Biochemist: The target is an N-acetyltransferase from Naasia, with this sequence: MTDTTAHDTTAHDSTSNAAAGVPADSTVRFDADTNRYIIELGGAYAGFSQVVLRNDQVVFIHTVIDEKFEGHGLGSRLIKAALEDVRDKGKRIVAVCPFVTAYLTKHPEWASLRDRPTSELLSSLVG

The starting minibinder is: QSKEELKEELEYIKEFFKNAKKISKKYAKQGLDSEEAKAYAKQYKKQDKKYDKEFKKEMKELKEELKKQ

Backbone model:
């Protein structure tokens, strides 16, 4: 399989405003017990983006969409909603996981809130 | 651009992917019960494969650029 296929999967979030192009019954919420942004479709758990909270930064470390829910734009909707929450809380964005990294590449409007993962930051999270 | 800058970026990429995988492992099951962790084990392996694929791609591109220098 080609690199284009992996990019196309990540880029499948082609909807301009995820809420407008994604089924109306999808919802995104933050679960503080697990530090995950969770997306559900029709009440069913469809995926998550896991974070680590560090001072003024929200560090995205895992993003998973269940295979059964792929192809519906839910990954993009999840990340868009998560980044909006980060911004609304006055925090900064650090992308470690590949999904969020690809999303930010395609959505440069977030650049002013993005911090590149430094070796110091990564080392501190490893512990 | 310069050969030294490419070598520095190569070392950054090595450290980034090594640490990203350690972070993923450290935090992946945090706050999950054992049933939830089992349900997502396949997806964690998929992310590890994506890191390995991205690492190989970036290393290949940087090594090719170093040969041109």
């Amino acid at each position: 399989m080609t690199d284009t296929t992996a990019h196309d999967t990540t880029a499948h979030d082609s909807t301009s405003n995820a809420a407008a192009g994604v089924p109306a019954d999808s919802t995104v919420r933050f679960d503080a017990d697990t530090n995950r942004y969770i997306i559900e479709l029709g009440g069913a758990y469809a995926g998550f983006s896991q974070v680590v909270l560090r001072n003024d930064q929200v560090v995205f470390i895992h993003t998973v969409i269940d295979e059964k829910f792929e192809g519906h734009g839910l990954g993009s909707r999840l990340i868009k909603a998560a980044l909006e929450d980060v911004r609304d809380k006055g925090k900064r964005i650090v992308a470690v996981c590949p999904f969020v990294t690809a999303y930010l590449t395609k959505h440069p409007e977030w650049a002013s809130l993005r911090d590149r993962p430094t070796s110091e930051l990564l080392s501190s999270l490893v512990g | 651009q310069s050969k030294e800058e490419l070598k520095e970026e190569l070392e950054y990429i090595k450290e980034f992917f090594k640490n990203a995988k350690k972070i993923s492992k450290k935090y992946a099951k945090q706050g999950l019960d054992s049933e939830e962790a089992k349900a997502y084990a396949k997806q964690y392996k998929k992310q590890d494969k994506k890191y390995d694929k991205e690492f190989k791609k970036e290393m290949k591109e940087l090594k090719e650029e170093l040969k041109k220098q």

Structural biologist: Every structure and outcome we discuss is a computed prediction, not an experimental measurement.

Biochemist: What does Y27K in the binder do to the predicted strength of the complex?

Structural biologist: Weakens it greatly. On binder helix 1, Y27 rests against target V52 and I61 and makes a backbone hydrogen bond to Q50. With lysine, the binder cannot be placed reliably, perhaps because a flexible, charged chain covers that nonpolar patch poorly. The starting design remains the incumbent, our best so far.

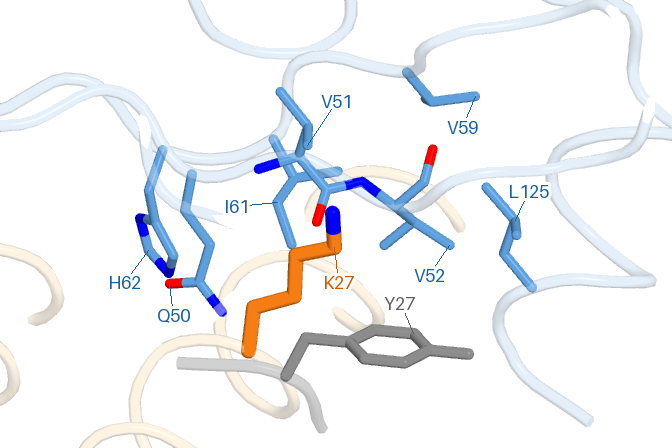
Y27K overlaid on the earlier pose, with the old side chain gray, the new one orange, and target residues including Q50, V52 and I61 blue. Throughout, dashed lines are the polar contacts of just the one model drawn; some don't hold up in repeat predictions, and the text doesn't count them.

Biochemist: Is modelled binding impaired by A39L?

Structural biologist: Not at all; it's enhanced. The helix 2 alanine has no lasting contact, whereas leucine reaches target D66. The longer side chain probably adds packing surface. A39L joins the incumbent.

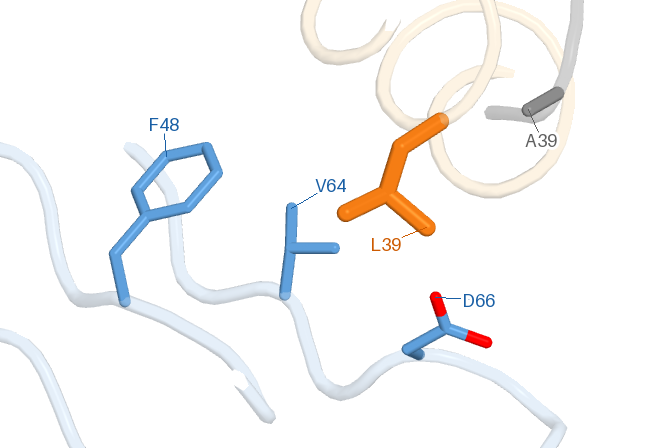
A39L near target F48, V64 and D66, with the old binder overlaid on the new pose.

Biochemist: Is the E36F variant expected to keep, gain or lose binding?

Structural biologist: Likely to keep it. On helix 2, E36 forms a salt bridge with target R36 and a hydrogen bond to Y45; phenylalanine instead lies against target Y45 and F48. Binder Y40 gains a hydrogen bond to target R36 but leaves V64, and binder Q47 loses its hydrogen bond to target H62. The trades seem to cancel, and the incumbent stays.

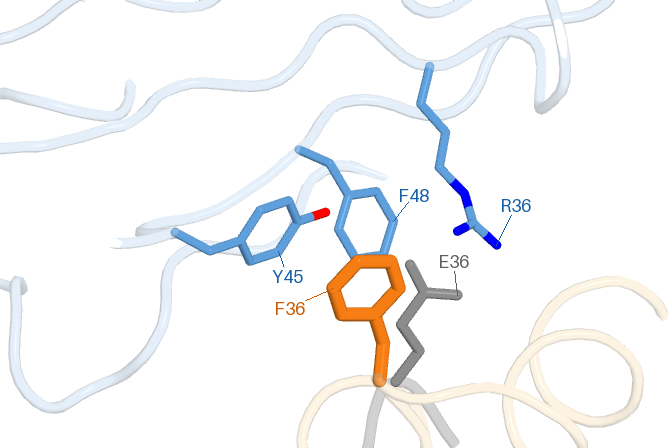
E36F beside target R36, Y45 and F48.

Biochemist: For predicted binding, is Q43N an upgrade or a downgrade?

Structural biologist: Neither; a sideways move. Both amides touch target V64 from helix 2, but the shorter asparagine misses the hydrogen bond to the backbone of target I65. That bond appears dispensable, though Q43 is retained.

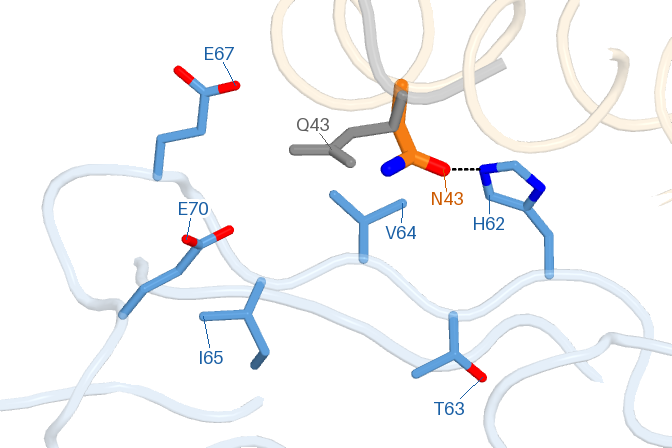
Q43N with target T63, V64 and I65.

Biochemist: What does Y27V do to the modelled strength of the complex?

Structural biologist: Weakens it, so Y27 stays. The incumbent's tyrosine spans target Q50, V52 and I61, while valine meets only H62. Binder K42 also loses its salt bridge to target E67. Together with the lysine trial, this suggests that the patch needs a broad ring, and that hydrophobicity alone is insufficient.

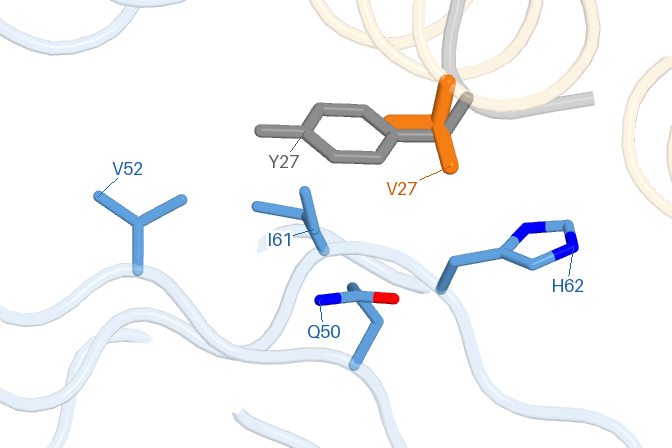
Y27V among target Q50, V52, I61 and H62.

Biochemist: Is predicted binding impaired by I23M?

Structural biologist: Yes, impaired. From helix 1, I23 nestles among target I61, L122, L125 and V126. Methionine keeps these and adds V96, but contacts shift elsewhere. Binder S24 and Y40 gain target H62 and Y45 respectively, while binder K42 loses its salt bridge and binder Y51 its hydrogen bond to target V96's backbone. The longer chain may reseat the helices unfavorably. I23 is kept.

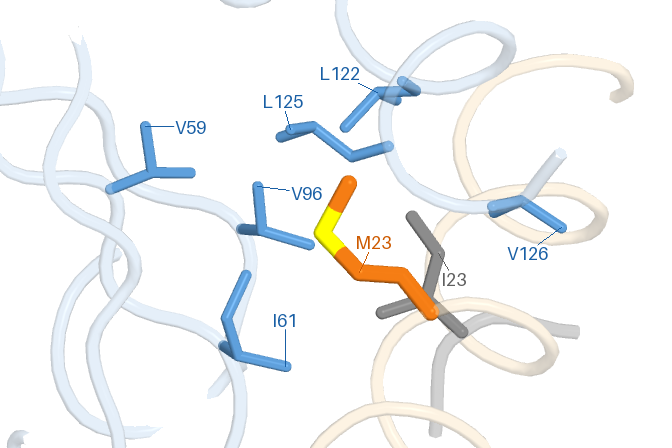
I23M with target I61, V96, L122, L125 and V126.

Biochemist: Should we expect Y40N to keep, gain or lose binding?

Structural biologist: Likely to keep it. On helix 2, Y40 leans on target F48 and V64. Asparagine holds F48, gives up V64 and hydrogen-bonds to target H62, which may compensate. The incumbent is unchanged.

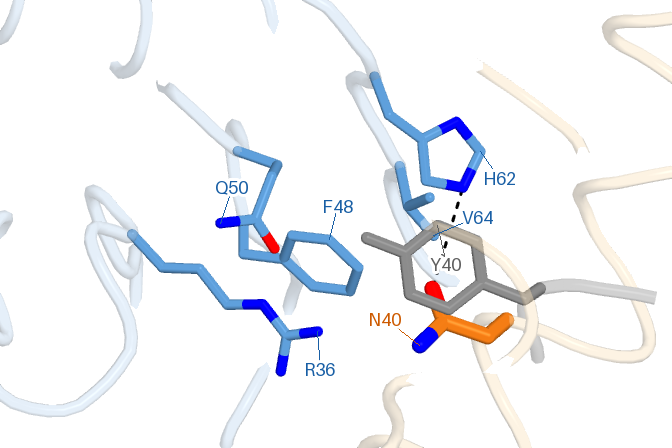
Y40N near target F48, H62 and V64.

Biochemist: Is E9Y a predicted upgrade or downgrade for binding?

Structural biologist: A severe downgrade. E9, on helix 1, forms a salt bridge with target R116, and the tyrosine variant has no dependable bound arrangement. Losing the negative charge opposite that arginine is the likely cause. E9 stays.

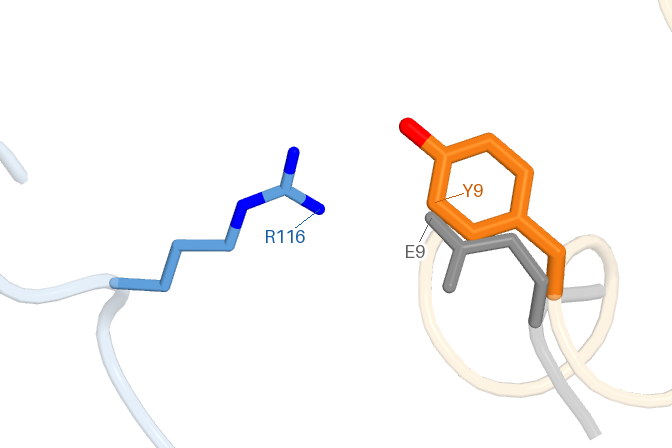
E9Y opposite target R116.

Biochemist: What does E9I do to the computed strength of the complex?

Structural biologist: Weakens it sharply, and it is dropped. Isoleucine cannot form the salt bridge to target R116, and the binder's placement is again uncertain. With aromatic and aliphatic replacements both faring badly, the charge seems to be what matters.

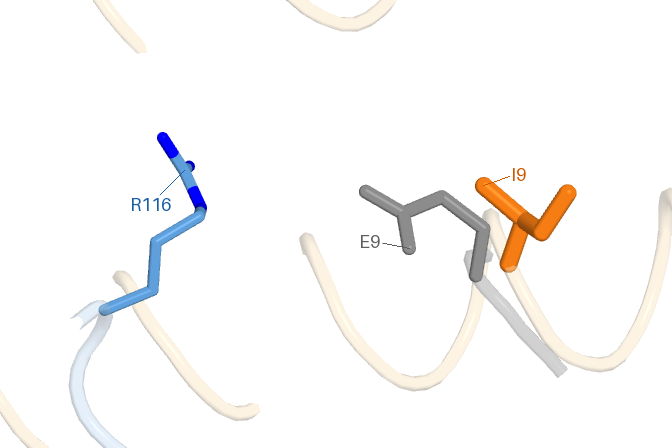
E9I opposite target R116.

Biochemist: Does Q47F impair predicted binding?

Structural biologist: Yes, it does. Q47, on helix 2, touches target H62 and P98 and hydrogen-bonds to the histidine. Phenylalanine only rests against H62, and binder Y40 slips off target V64. The site seems to prefer a slender hydrogen-bonding amide to a bulky ring. Q47 remains.

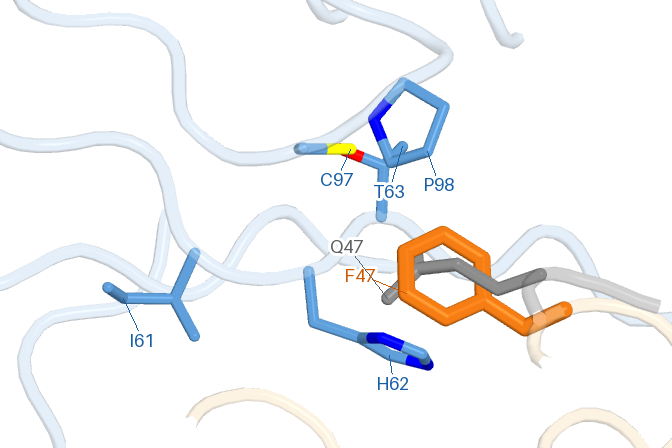
Q47F with target I61, H62 and P98.

Biochemist: Is K50N expected to keep, gain or lose binding?

Structural biologist: Likely to keep it. The helix 2 lysine lies against target P98, while the shorter asparagine finds no regular partner. That contact apparently contributes little. The incumbent keeps K50.

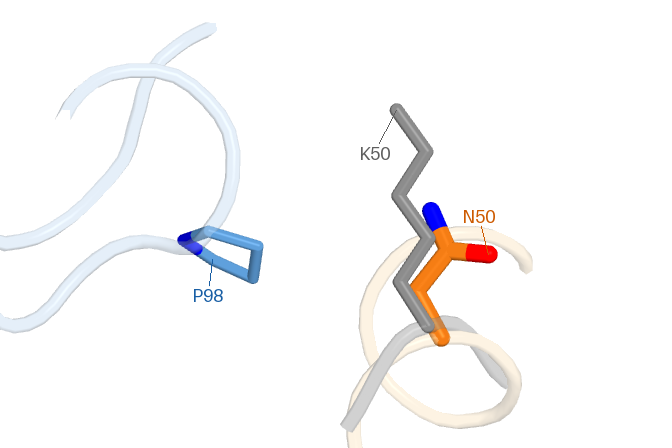
K50N beside target P98.

Biochemist: For modelled binding, is N19V an upgrade or a downgrade?

Structural biologist: A large downgrade. N19, on helix 1, contacts target L122 and V126; with valine, no trustworthy binding geometry emerges. Valine branches right beside the backbone, which may destabilize the helix or fit this surface badly. The substitution is discarded.

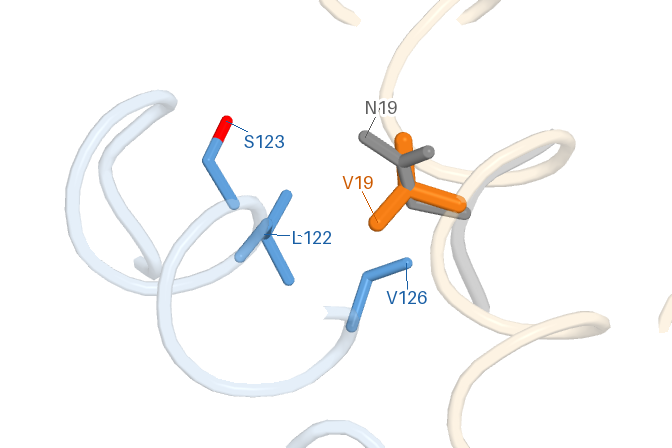
N19V near target L122, S123 and V126.

Biochemist: What does E54N do to the predicted strength of the complex?

Structural biologist: Strengthens it. Both glutamate and asparagine merely graze target P98 from helix 2. A negative charge is removed, but the contacts don't explain the gain. The incumbent becomes A39L+E54N.

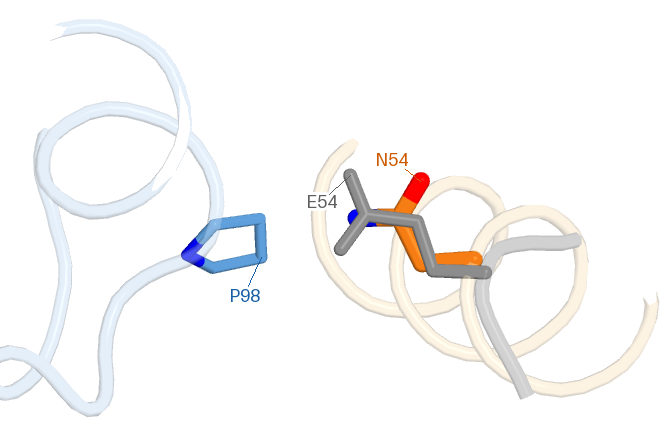
E54N near target P98.

Biochemist: Is computed binding impaired by N19L?

Structural biologist: Not at all; it's enhanced. Leucine meets the same target L122 and V126 as asparagine. It plausibly matches that nonpolar pair better, while reaching farther and suiting a helix better than valine does. Binder S24 also gains backbone and side-chain hydrogen bonds to target H62, and binder Y27 trades target Q50 for V52. N19L is carried forward.

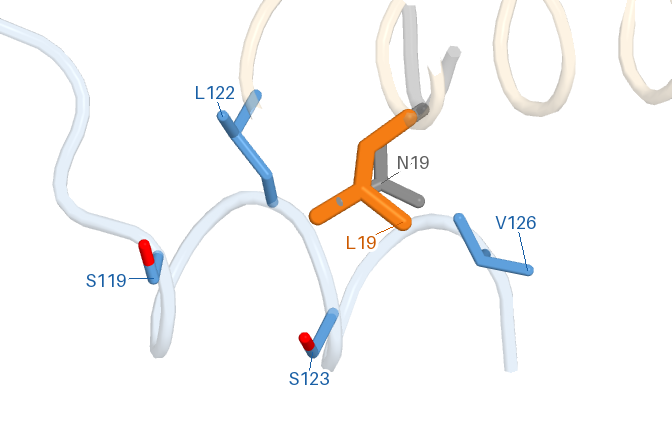
N19L with target S119, L122, S123 and V126.

Biochemist: On this incumbent, is Y40N expected to keep, gain or lose binding?

Structural biologist: Likely to lose it. Y40 now covers target F48, V64 and D66, and asparagine surrenders them all for a hydrogen bond to target H62. Binder S24 and Y44 lose their hold on that histidine, although binder Y27 and E36 pick up target Q50 and Y45 respectively. The once neutral substitution seems to have more to disrupt in this setting, so Y40 stays.

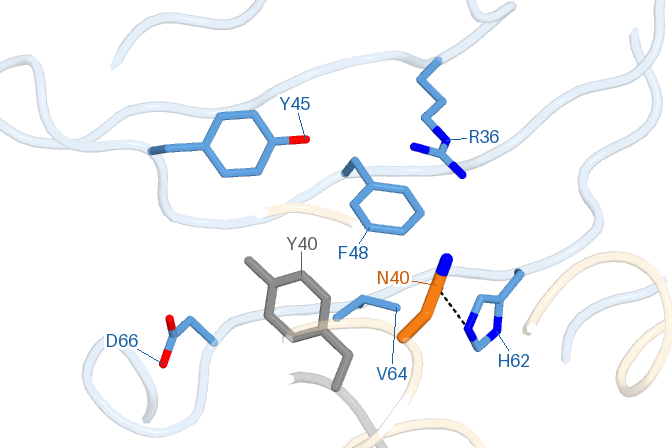
Y40N among target F48, H62, V64 and D66.

Biochemist: For predicted binding, is L32I an upgrade or a downgrade?

Structural biologist: A steep downgrade. L32, on helix 1, has no persistent target contact in the incumbent, and isoleucine only brushes target R36. Binder S24 loses its hydrogen bonds to target H62 and binder Y40 leaves target D66, despite new contacts from binder Y27, E36 and K46. The local contacts explain little; branching next to the backbone may disturb the helix. L32 is kept.

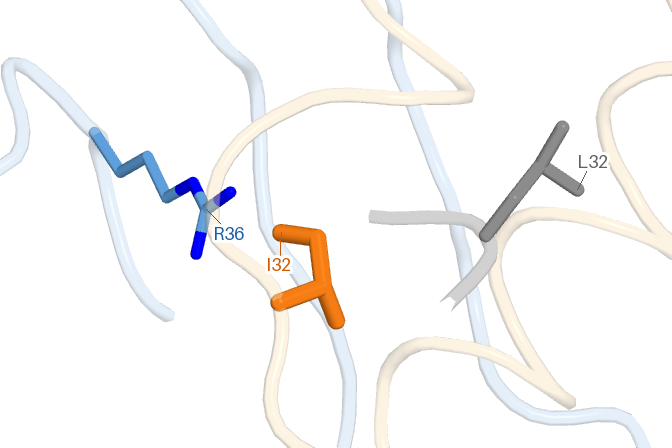
L32I near target R36, with the old binder overlaid on the new pose.

Biochemist: Which design comes out best overall?

Structural biologist: N19L+A39L+E54N, which has a confidently modelled interface and is predicted to bind far better than the start. Its sequence is: QSKEELKEELEYIKEFFKLAKKISKKYAKQGLDSEEAKLYAKQYKKQDKKYDKNFKKEMKELKEELKKQ

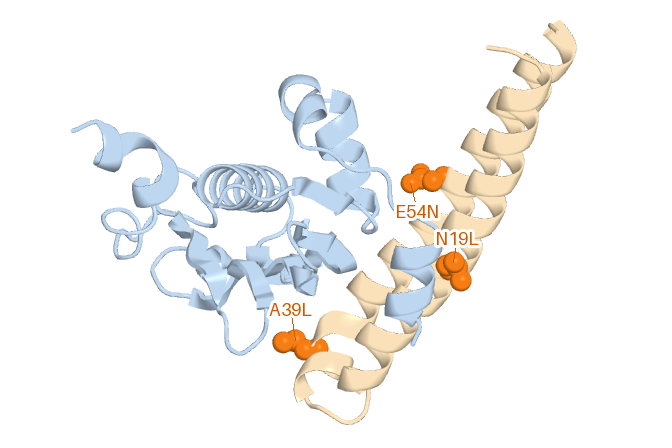
The whole final complex, with the target pale blue, the binder pale orange and the substituted side chains as orange spheres.

Biochemist: What does this target want from a binder?

Structural biologist: On binder helix 1, the predictions favor an acid at 9 facing target R116, leucine at 19 and isoleucine at 23 against the nonpolar patch around target L122 and V126, and tyrosine at 27 over target V52 and I61. Binder Y12, F16 and S24 also make contacts, but no trial varies them.

On helix 2, they favor tyrosine at 40 across target F48, V64 and D66, and glutamine at 47 beside target I61, H62 and P98. Leucine at 39 and asparagine at 54 help, though neither holds a steady contact in the final complex. Positions 43 and 50 tolerate asparagine.

They argue against losing the binder's charge at 9, removing the rings at 27 or 40, and placing methionine at 23 or phenylalanine at 47. At 19 and 32, they favor leucine over the tested side chains that branch beside the backbone.